# Mutating a minibinder against a Corynebacterium DUF4265 protein

A proline set between two glycines marks the binding site on this target, a DUF4265 domain-containing protein from Corynebacterium. Every structure and binding effect described here is predicted by computation, and none is measured in a laboratory.

Target sequence: MQPTTTIVTRTPLPGVENEELAAHDLGGGHFVIASVPFLDTSINVGDIVECVKVGGQFHVNRKVVSGGAETVRILIQSPEPTDIPETLLAFGCRVEVGPGGMLGASISADAPSEGIREWLEGLQAQGIISLA

Starting binder, 70 residues: LSLKARDGIDDSIDHLESLPNPKFREKGRRFRKFYENNVLSPKERYDFVEILLFTALLAYKDQQEAARRQ

Structure prediction before any mutation:
Amino acid sequence: MQPTTTIVTRTPLPGVENEELAAHDLGGGHFVIASVPFLDTSINVGDIVECVKVGGQFHVNRKVVSGGAETVRILIQSPEPTDIPETLLAFGCRVEVGPGGMLGASISADAPSEGIREWLEGLQAQGIISLA
Amino acid sequence: LSLKARDGIDDSIDHLESLPNPKFREKGRRFRKFYENNVLSPKERYDFVEILLFTALLAYKDQQEAARRQ
């Protein structure tokens, strides 16, 4: 089992400076992103980033290699039960619950991303979810 | 999953109220009115922050999309 390190990235959201992520240490200040970035929209699970150590914590300095994954953030708005997390898992997505209970899904480069996006966009058009 | 972000409710609302898209400015004004007129329980505060953060993400995506159309 490969251990993870907590790293810190900046978010583009004023008033929310930093987001902590789990990452695999590659050595030499390089890390593989291992948890869904909910607020930093510039990086995805599987990306390789360079970090610098500031005040005892690793902070993301730049993205070095894209892993080709995409991230979607989902706010469920329907009062009726949905199987959205289960369906995303069945497509092979990583699914996490983030701040405030929003869902985050990482769609790997190998997943059927076009079909997943079409399905989610249909749910948004029906008012069942909001996508970001 | 652990998120350690500095929670700046006032700063987030201020940001929304400063945006060029009037729909997001109006959302910011509604958030401020609600936040200033209510004493929120811990659960209500958690729910409020959820909607505020998601709205901020939507606004950021809107800005990125507008920049691409130019």

All mutations are in the binder. Each mutant is built from, and compared with, the best design so far, called the baseline.

## 1. Positions 7 and 54

Asparagine in place of Asp7, in a loop, and valine in place of Phe54, in helix 3, are together expected to reduce affinity. Neither the start nor this mutant has a reliably modelled placement, so contacts cannot explain the result. The start remains the baseline.

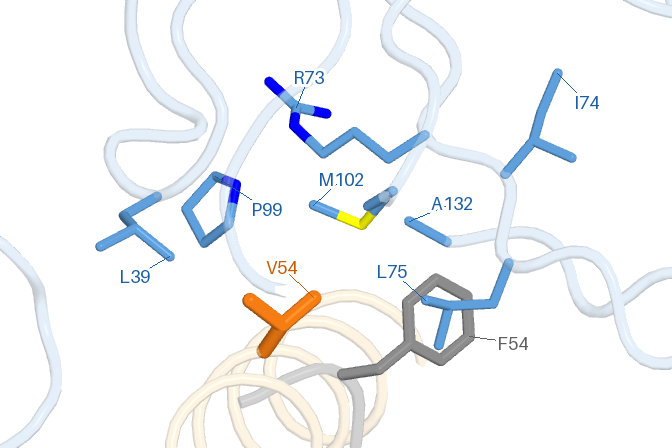
Valine (orange) in place of Phe54 (gray), with target residues in blue, including Arg73, Leu75 and Met102. Only one of the repeated predictions is pictured each time, with dashes for its possible hydrogen bonds; the description keeps to bonds found in a majority of the models.

## 2. Position 50

With isoleucine in place of Glu50, in helix 3, computed binding goes down. A branched hydrocarbon replaces an acid, but the binder's placement stays uncertain, leaving no contacts to interpret. The mutation is dropped.

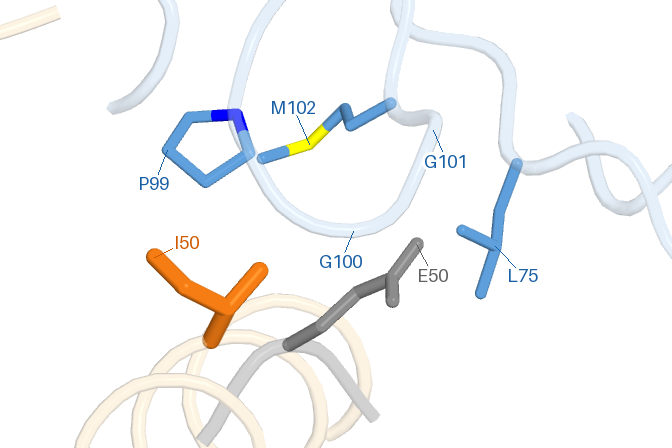
Isoleucine in place of Glu50, with target Pro99, Gly100 and Met102.

## 3. Position 50

Glycine in place of Glu50 is expected to enhance affinity greatly, and becomes part of the baseline. The binder now takes a well-defined position, with Gly50 grazing target Pro99, Gly100 and Met102. Having no side chain probably lets the helix approach a surface that leaves too little room for glutamate or isoleucine.

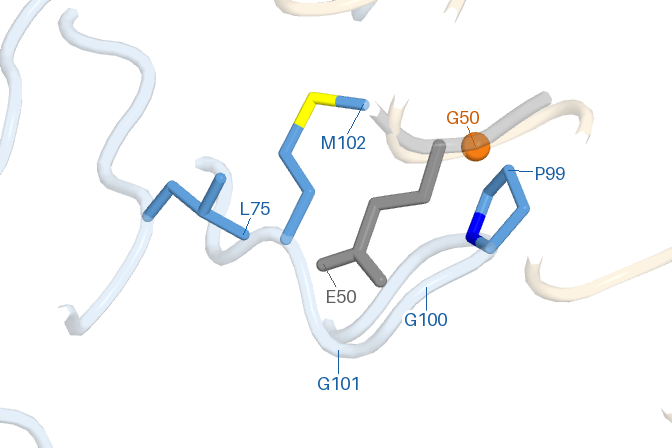
Glycine in place of Glu50, with target Pro99, Gly100 and Met102.

## 4. Positions 11, 46, 54 and 61

This mutant has alanine in place of Asp11, phenylalanine in place of Tyr46, tyrosine in place of Phe54 and glutamine in place of Lys61. It is computed to be strongly unfavorable and is discarded.

In the baseline, Asp11 meets target Gly15, Tyr46 rests on target Pro99, and Lys61 brushes target Leu131. Phe54 nestles among target Arg73, Ile74, Leu75, Met102 and Ser130 through Ala132. The mutant has no dependable placement. An added hydroxyl may suit that largely nonpolar pocket poorly, but no mutation can be singled out.

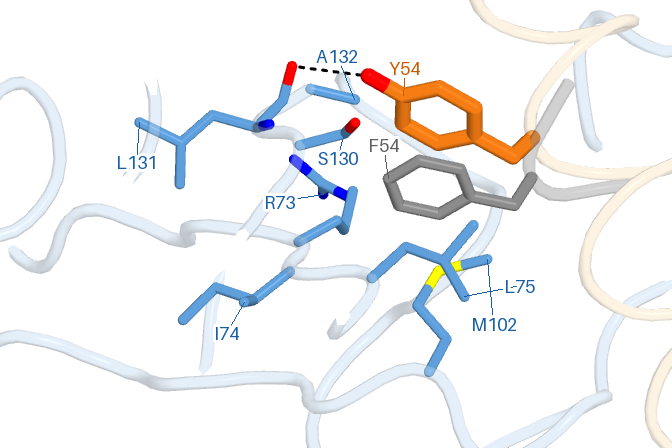
Tyrosine in place of Phe54, with target Arg73, Leu75, Met102 and Leu131.

## 5. Position 58

Glutamate in place of Leu58, in helix 3, leaves computed binding about the same. Leucine's packing against target Ala132 gives way to glancing contact with target Ser130 through Ala132. Elsewhere, binder Ser12 gains a hydrogen bond to the backbone of target Pro14, while binder Asp47 loses its packing against target Gly100. These shifts may offset each other. Leu58 stays.

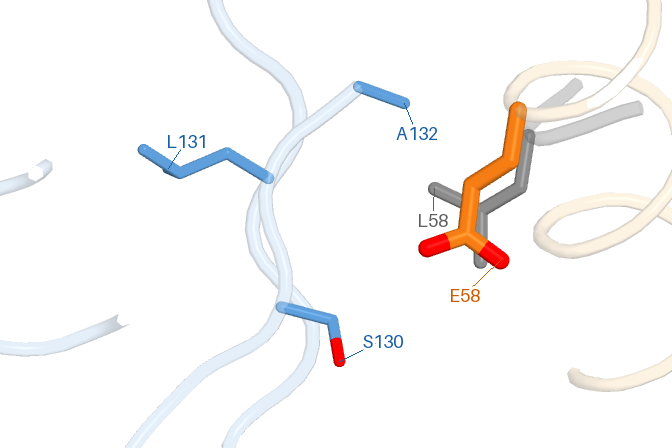
Glutamate in place of Leu58, with target Ser130, Leu131 and Ala132.

## 6. Position 15

With tyrosine in place of His15, in helix 1, computed binding goes up, giving a new baseline. Both rings lie against target Pro14, so the benefit may be indirect. Binder Ser2 gains a backbone hydrogen bond with target Glu20, and binder Lys4 and Ile51 now meet target Val8 and Leu75, respectively.

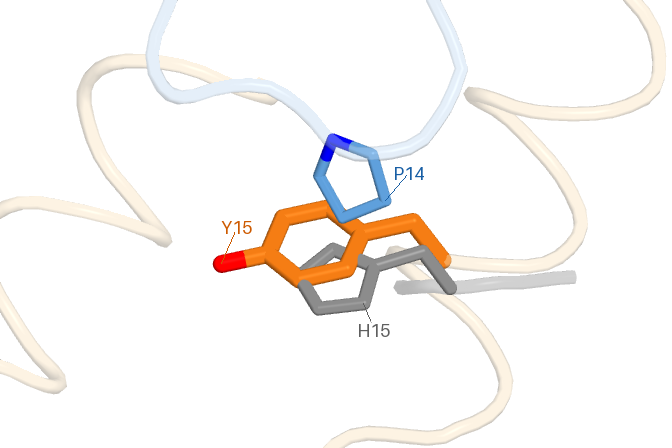
Tyrosine in place of His15, with target Pro14.

## 7. Position 6

Asparagine in place of Arg6 is computed to be neutral. Neither residue keeps a lasting contact with the target from this loop position. The new contacts of binder Ser2 and Lys4 disappear at no apparent cost, suggesting that they contribute little. The baseline is unchanged.

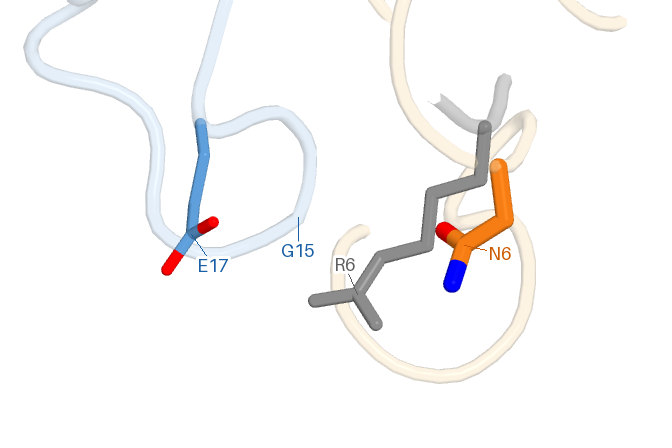
Asparagine in place of Arg6, with target Gly15 and Glu17.

## 8. Positions 6, 7, 8 and 15

Asparagine in place of Arg6, valine in place of Asp7, aspartate in place of Gly8 and histidine in place of Tyr15 are together expected to enhance affinity. All four carry forward.

Asn6 now skims the target, and Val7 presses against target Val16, which aspartate only grazed. Asp8 turns glycine's light touch into packing and a backbone-to-backbone hydrogen bond with target Gly15. His15 still rests on target Pro14, and binder Leu3 takes over from Leu1 against target Phe38, Leu39 and Pro99. A better-seated loop is a plausible cause, though the credit belongs to the group.

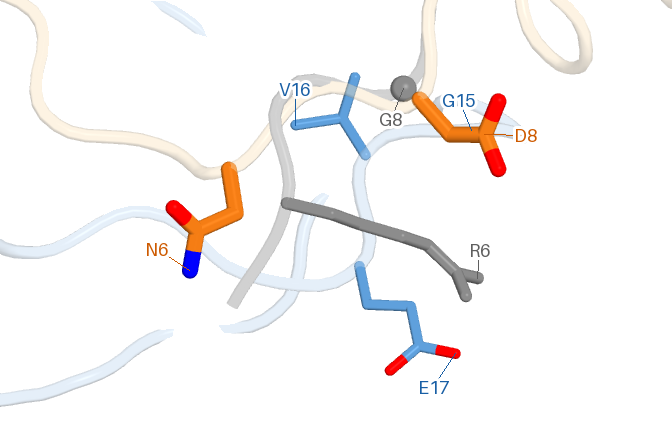
Asparagine in place of Arg6 and aspartate in place of Gly8, with target Gly15, Val16 and Glu17.

## 9. Position 50

Tryptophan in place of Gly50 is expected to reduce affinity sharply. Where glycine made only slight contact, the large ring covers target Phe38, Pro99 and Met102. Binder Leu53 gains contact with target Val16, but binder Leu3 loses its hold on target Phe38, Leu39 and Pro99. Bulk here seems to crowd out other packing, and Gly50 stays.

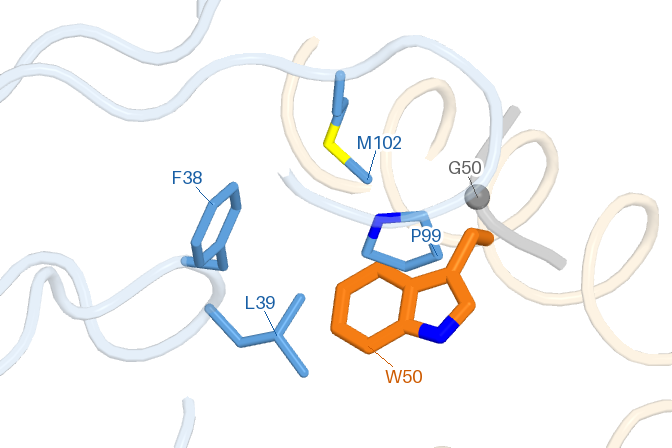
Tryptophan in place of Gly50, with target Phe38, Leu39, Pro99 and Met102.

## 10. Positions 54 and 56

With glutamine in place of Phe54 and tryptophan in place of Ala56, computed binding goes down steeply. In the baseline, Phe54 fills the pocket around target Leu75 and Met102, and Ala56 sits against target Leu13. The mutant cannot be placed reliably. A polar amide in the pocket, excess bulk at position 56, or both could be responsible. Neither is kept.

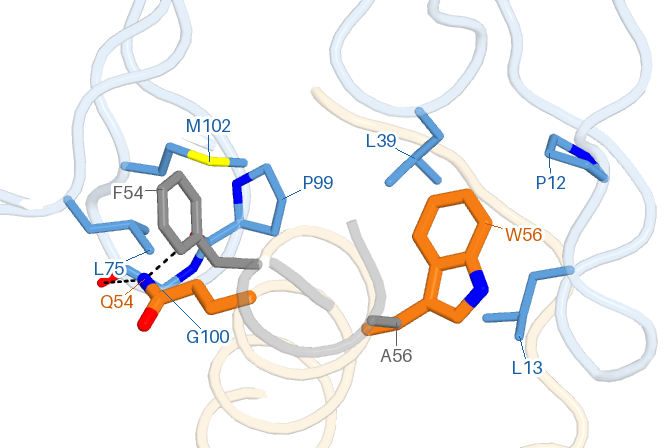
Glutamine in place of Phe54 and tryptophan in place of Ala56, with target Leu13, Leu75 and Met102.

## 11. Positions 7 and 8

Isoleucine in place of Val7 and leucine in place of Asp8 are jointly computed to be unfavorable. Packing against target Val16 and Gly15 persists, as does the backbone hydrogen bond, so the contacts do not explain the decline. The baseline keeps Val7 and Asp8.

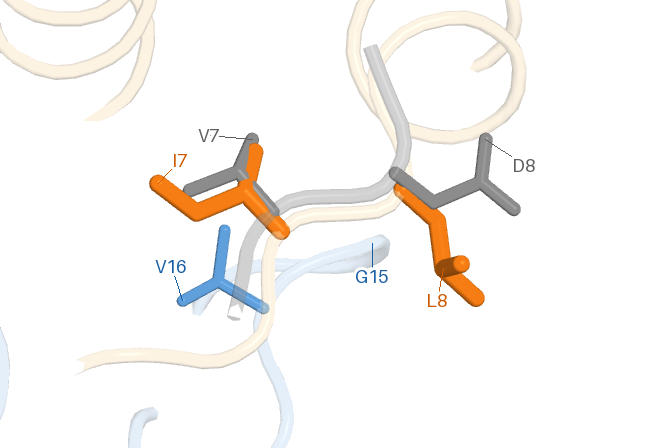
Isoleucine in place of Val7 and leucine in place of Asp8, with target Gly15 and Val16.

## 12. Positions 47 and 50

Tyrosine in place of Asp47, with threonine in place of Gly50, is expected to reduce affinity greatly. Asp47, in helix 3, lies against target Gly100 and hydrogen bonds to its backbone, whereas tyrosine makes no consistent contact. Thr50 engages more than glycine, meeting target Pro99, Gly100 and Met102 and hydrogen bonding to the backbone of the first two. Losing the aspartate, crowding at position 50, or both may outweigh those gains. The pair is dropped.

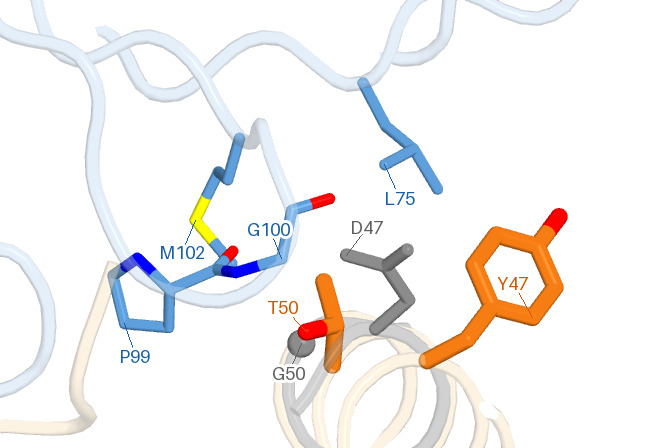
Threonine in place of Gly50 and tyrosine in place of Asp47, with target Pro99, Gly100 and Met102.

## 13. Position 58

Tryptophan in place of Leu58 is computed to be unfavorable and is set aside. Leucine rests against target Ala132, while tryptophan only brushes it and target Ser130. Glutamate also loosens this contact without penalty, so the cause probably lies elsewhere: binder Leu57 loses target Leu39, and binder Lys61 comes near target Arg73, bringing two positive charges together.

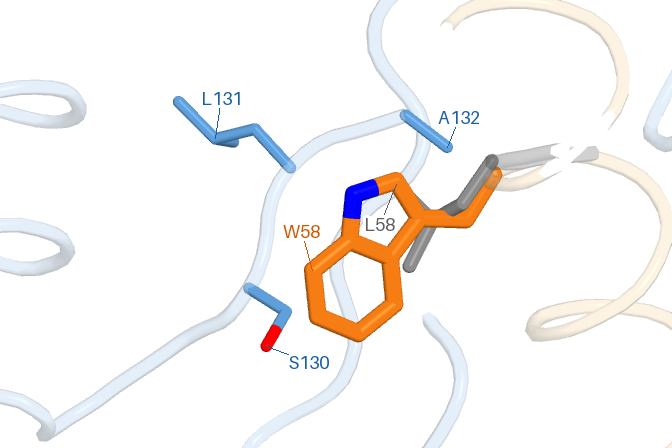
Tryptophan in place of Leu58, with target Ser130, Leu131 and Ala132.

## 14. Positions 1 and 11

With serine in place of Leu1 and lysine in place of Asp11, computed binding goes up, and both join the baseline. At the chain's tip, serine grazes target Val97 just as leucine does. In helix 1, Lys11 settles against target Gly15, which Asp11 by this stage hardly reaches. The longer side chain may help, but its effect is not isolated.

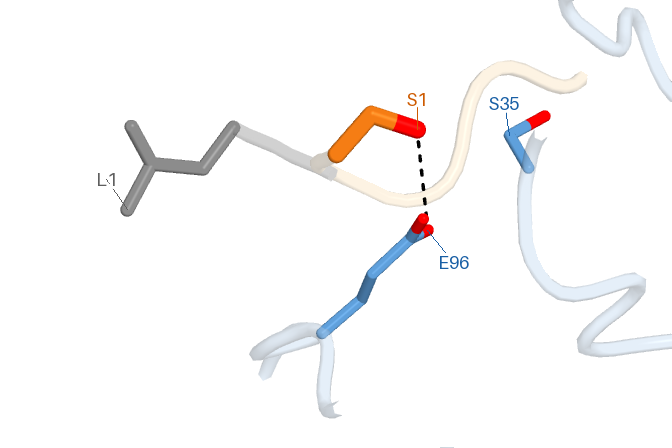
Serine in place of Leu1, with the old binder laid onto the new pose and target Ser35 and Glu96 drawn.

## 15. Position 15

Tyrosine in place of His15 leaves expected affinity essentially unchanged this time, so histidine stays. Either ring rests on target Pro14. Binder Lys11 gains contact with that proline, while binder Ser12 loses its hydrogen bond to the proline's backbone. Tyrosine's earlier advantage apparently depends on the surrounding sequence.

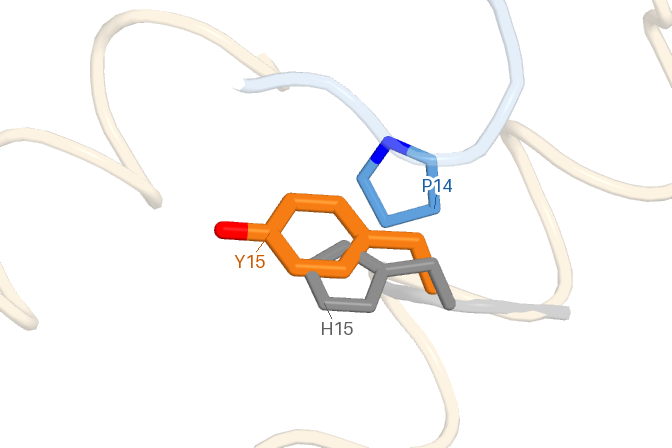
Tyrosine in place of His15, with target Pro14.

## 16. Positions 3, 7, 8 and 58

This mutant has phenylalanine in place of Leu3, glutamine in place of both Val7 and Asp8, and isoleucine in place of Leu58. It is computed to be strongly unfavorable and is not kept. Positions 3, 8 and 58 retain their target partners, but Gln7 only skims target Gly15 and Val16. Losing the nonpolar contact between the two valines may contribute, though the four effects cannot be separated.

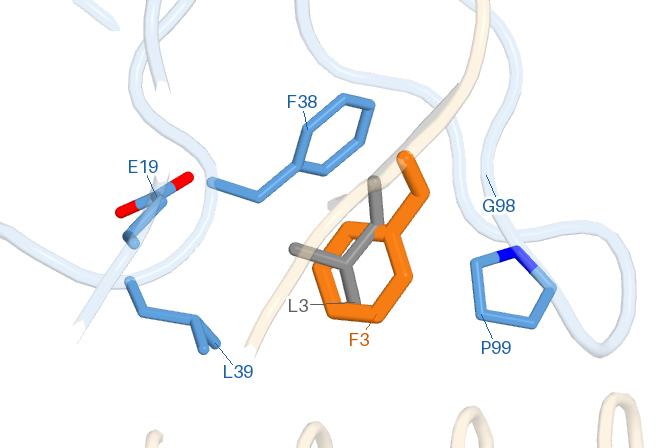
Phenylalanine in place of Leu3, with target Phe38, Leu39 and Pro99.

## What this target wants from a binder

The best design is mutant 14, with predicted binding far above that of the start. It differs from the start by Ser1, Asn6, Val7, Asp8, Lys11 and Gly50.

Final sequence: SSLKANVDIDKSIDHLESLPNPKFREKGRRFRKFYENNVLSPKERYDFVGILLFTALLAYKDQQEAARRQ

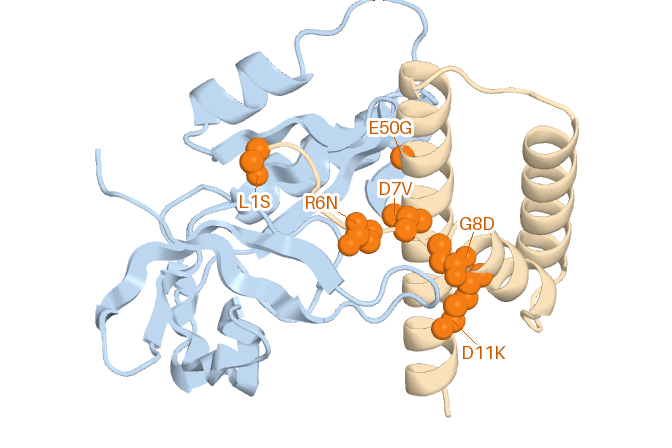
The whole final complex, with the target pale blue, the binder pale orange and side chains that differ from the start as orange spheres.

The predictions favor a helix 3 that lies close to the target, with glycine at binder position 50 opposite target Pro99 and Met102. Around it, Phe54 fills the pocket by target Leu75, Asp47 bonds to the backbone of target Gly100, and small Ala56 meets target Leu13. Binder Leu53 and Leu57 add nonpolar packing against target Leu39.

Near the binder's start, they favor Leu3 against target Phe38 and Leu39, and valine at position 7 against target Val16. Binder Lys4 and Asp8 make backbone hydrogen bonds with target Glu20 and Gly15, respectively. Binder Lys11, Ser12 and a histidine or tyrosine ring at position 15 follow the target loop at Pro14 and Gly15.

The predictions argue most clearly against bulk at binder position 50, and also against tryptophan at 58, where glutamate is tolerated. Every mutant that replaces Phe54, Asp47 or Val7 also fares worse, although always alongside other mutations.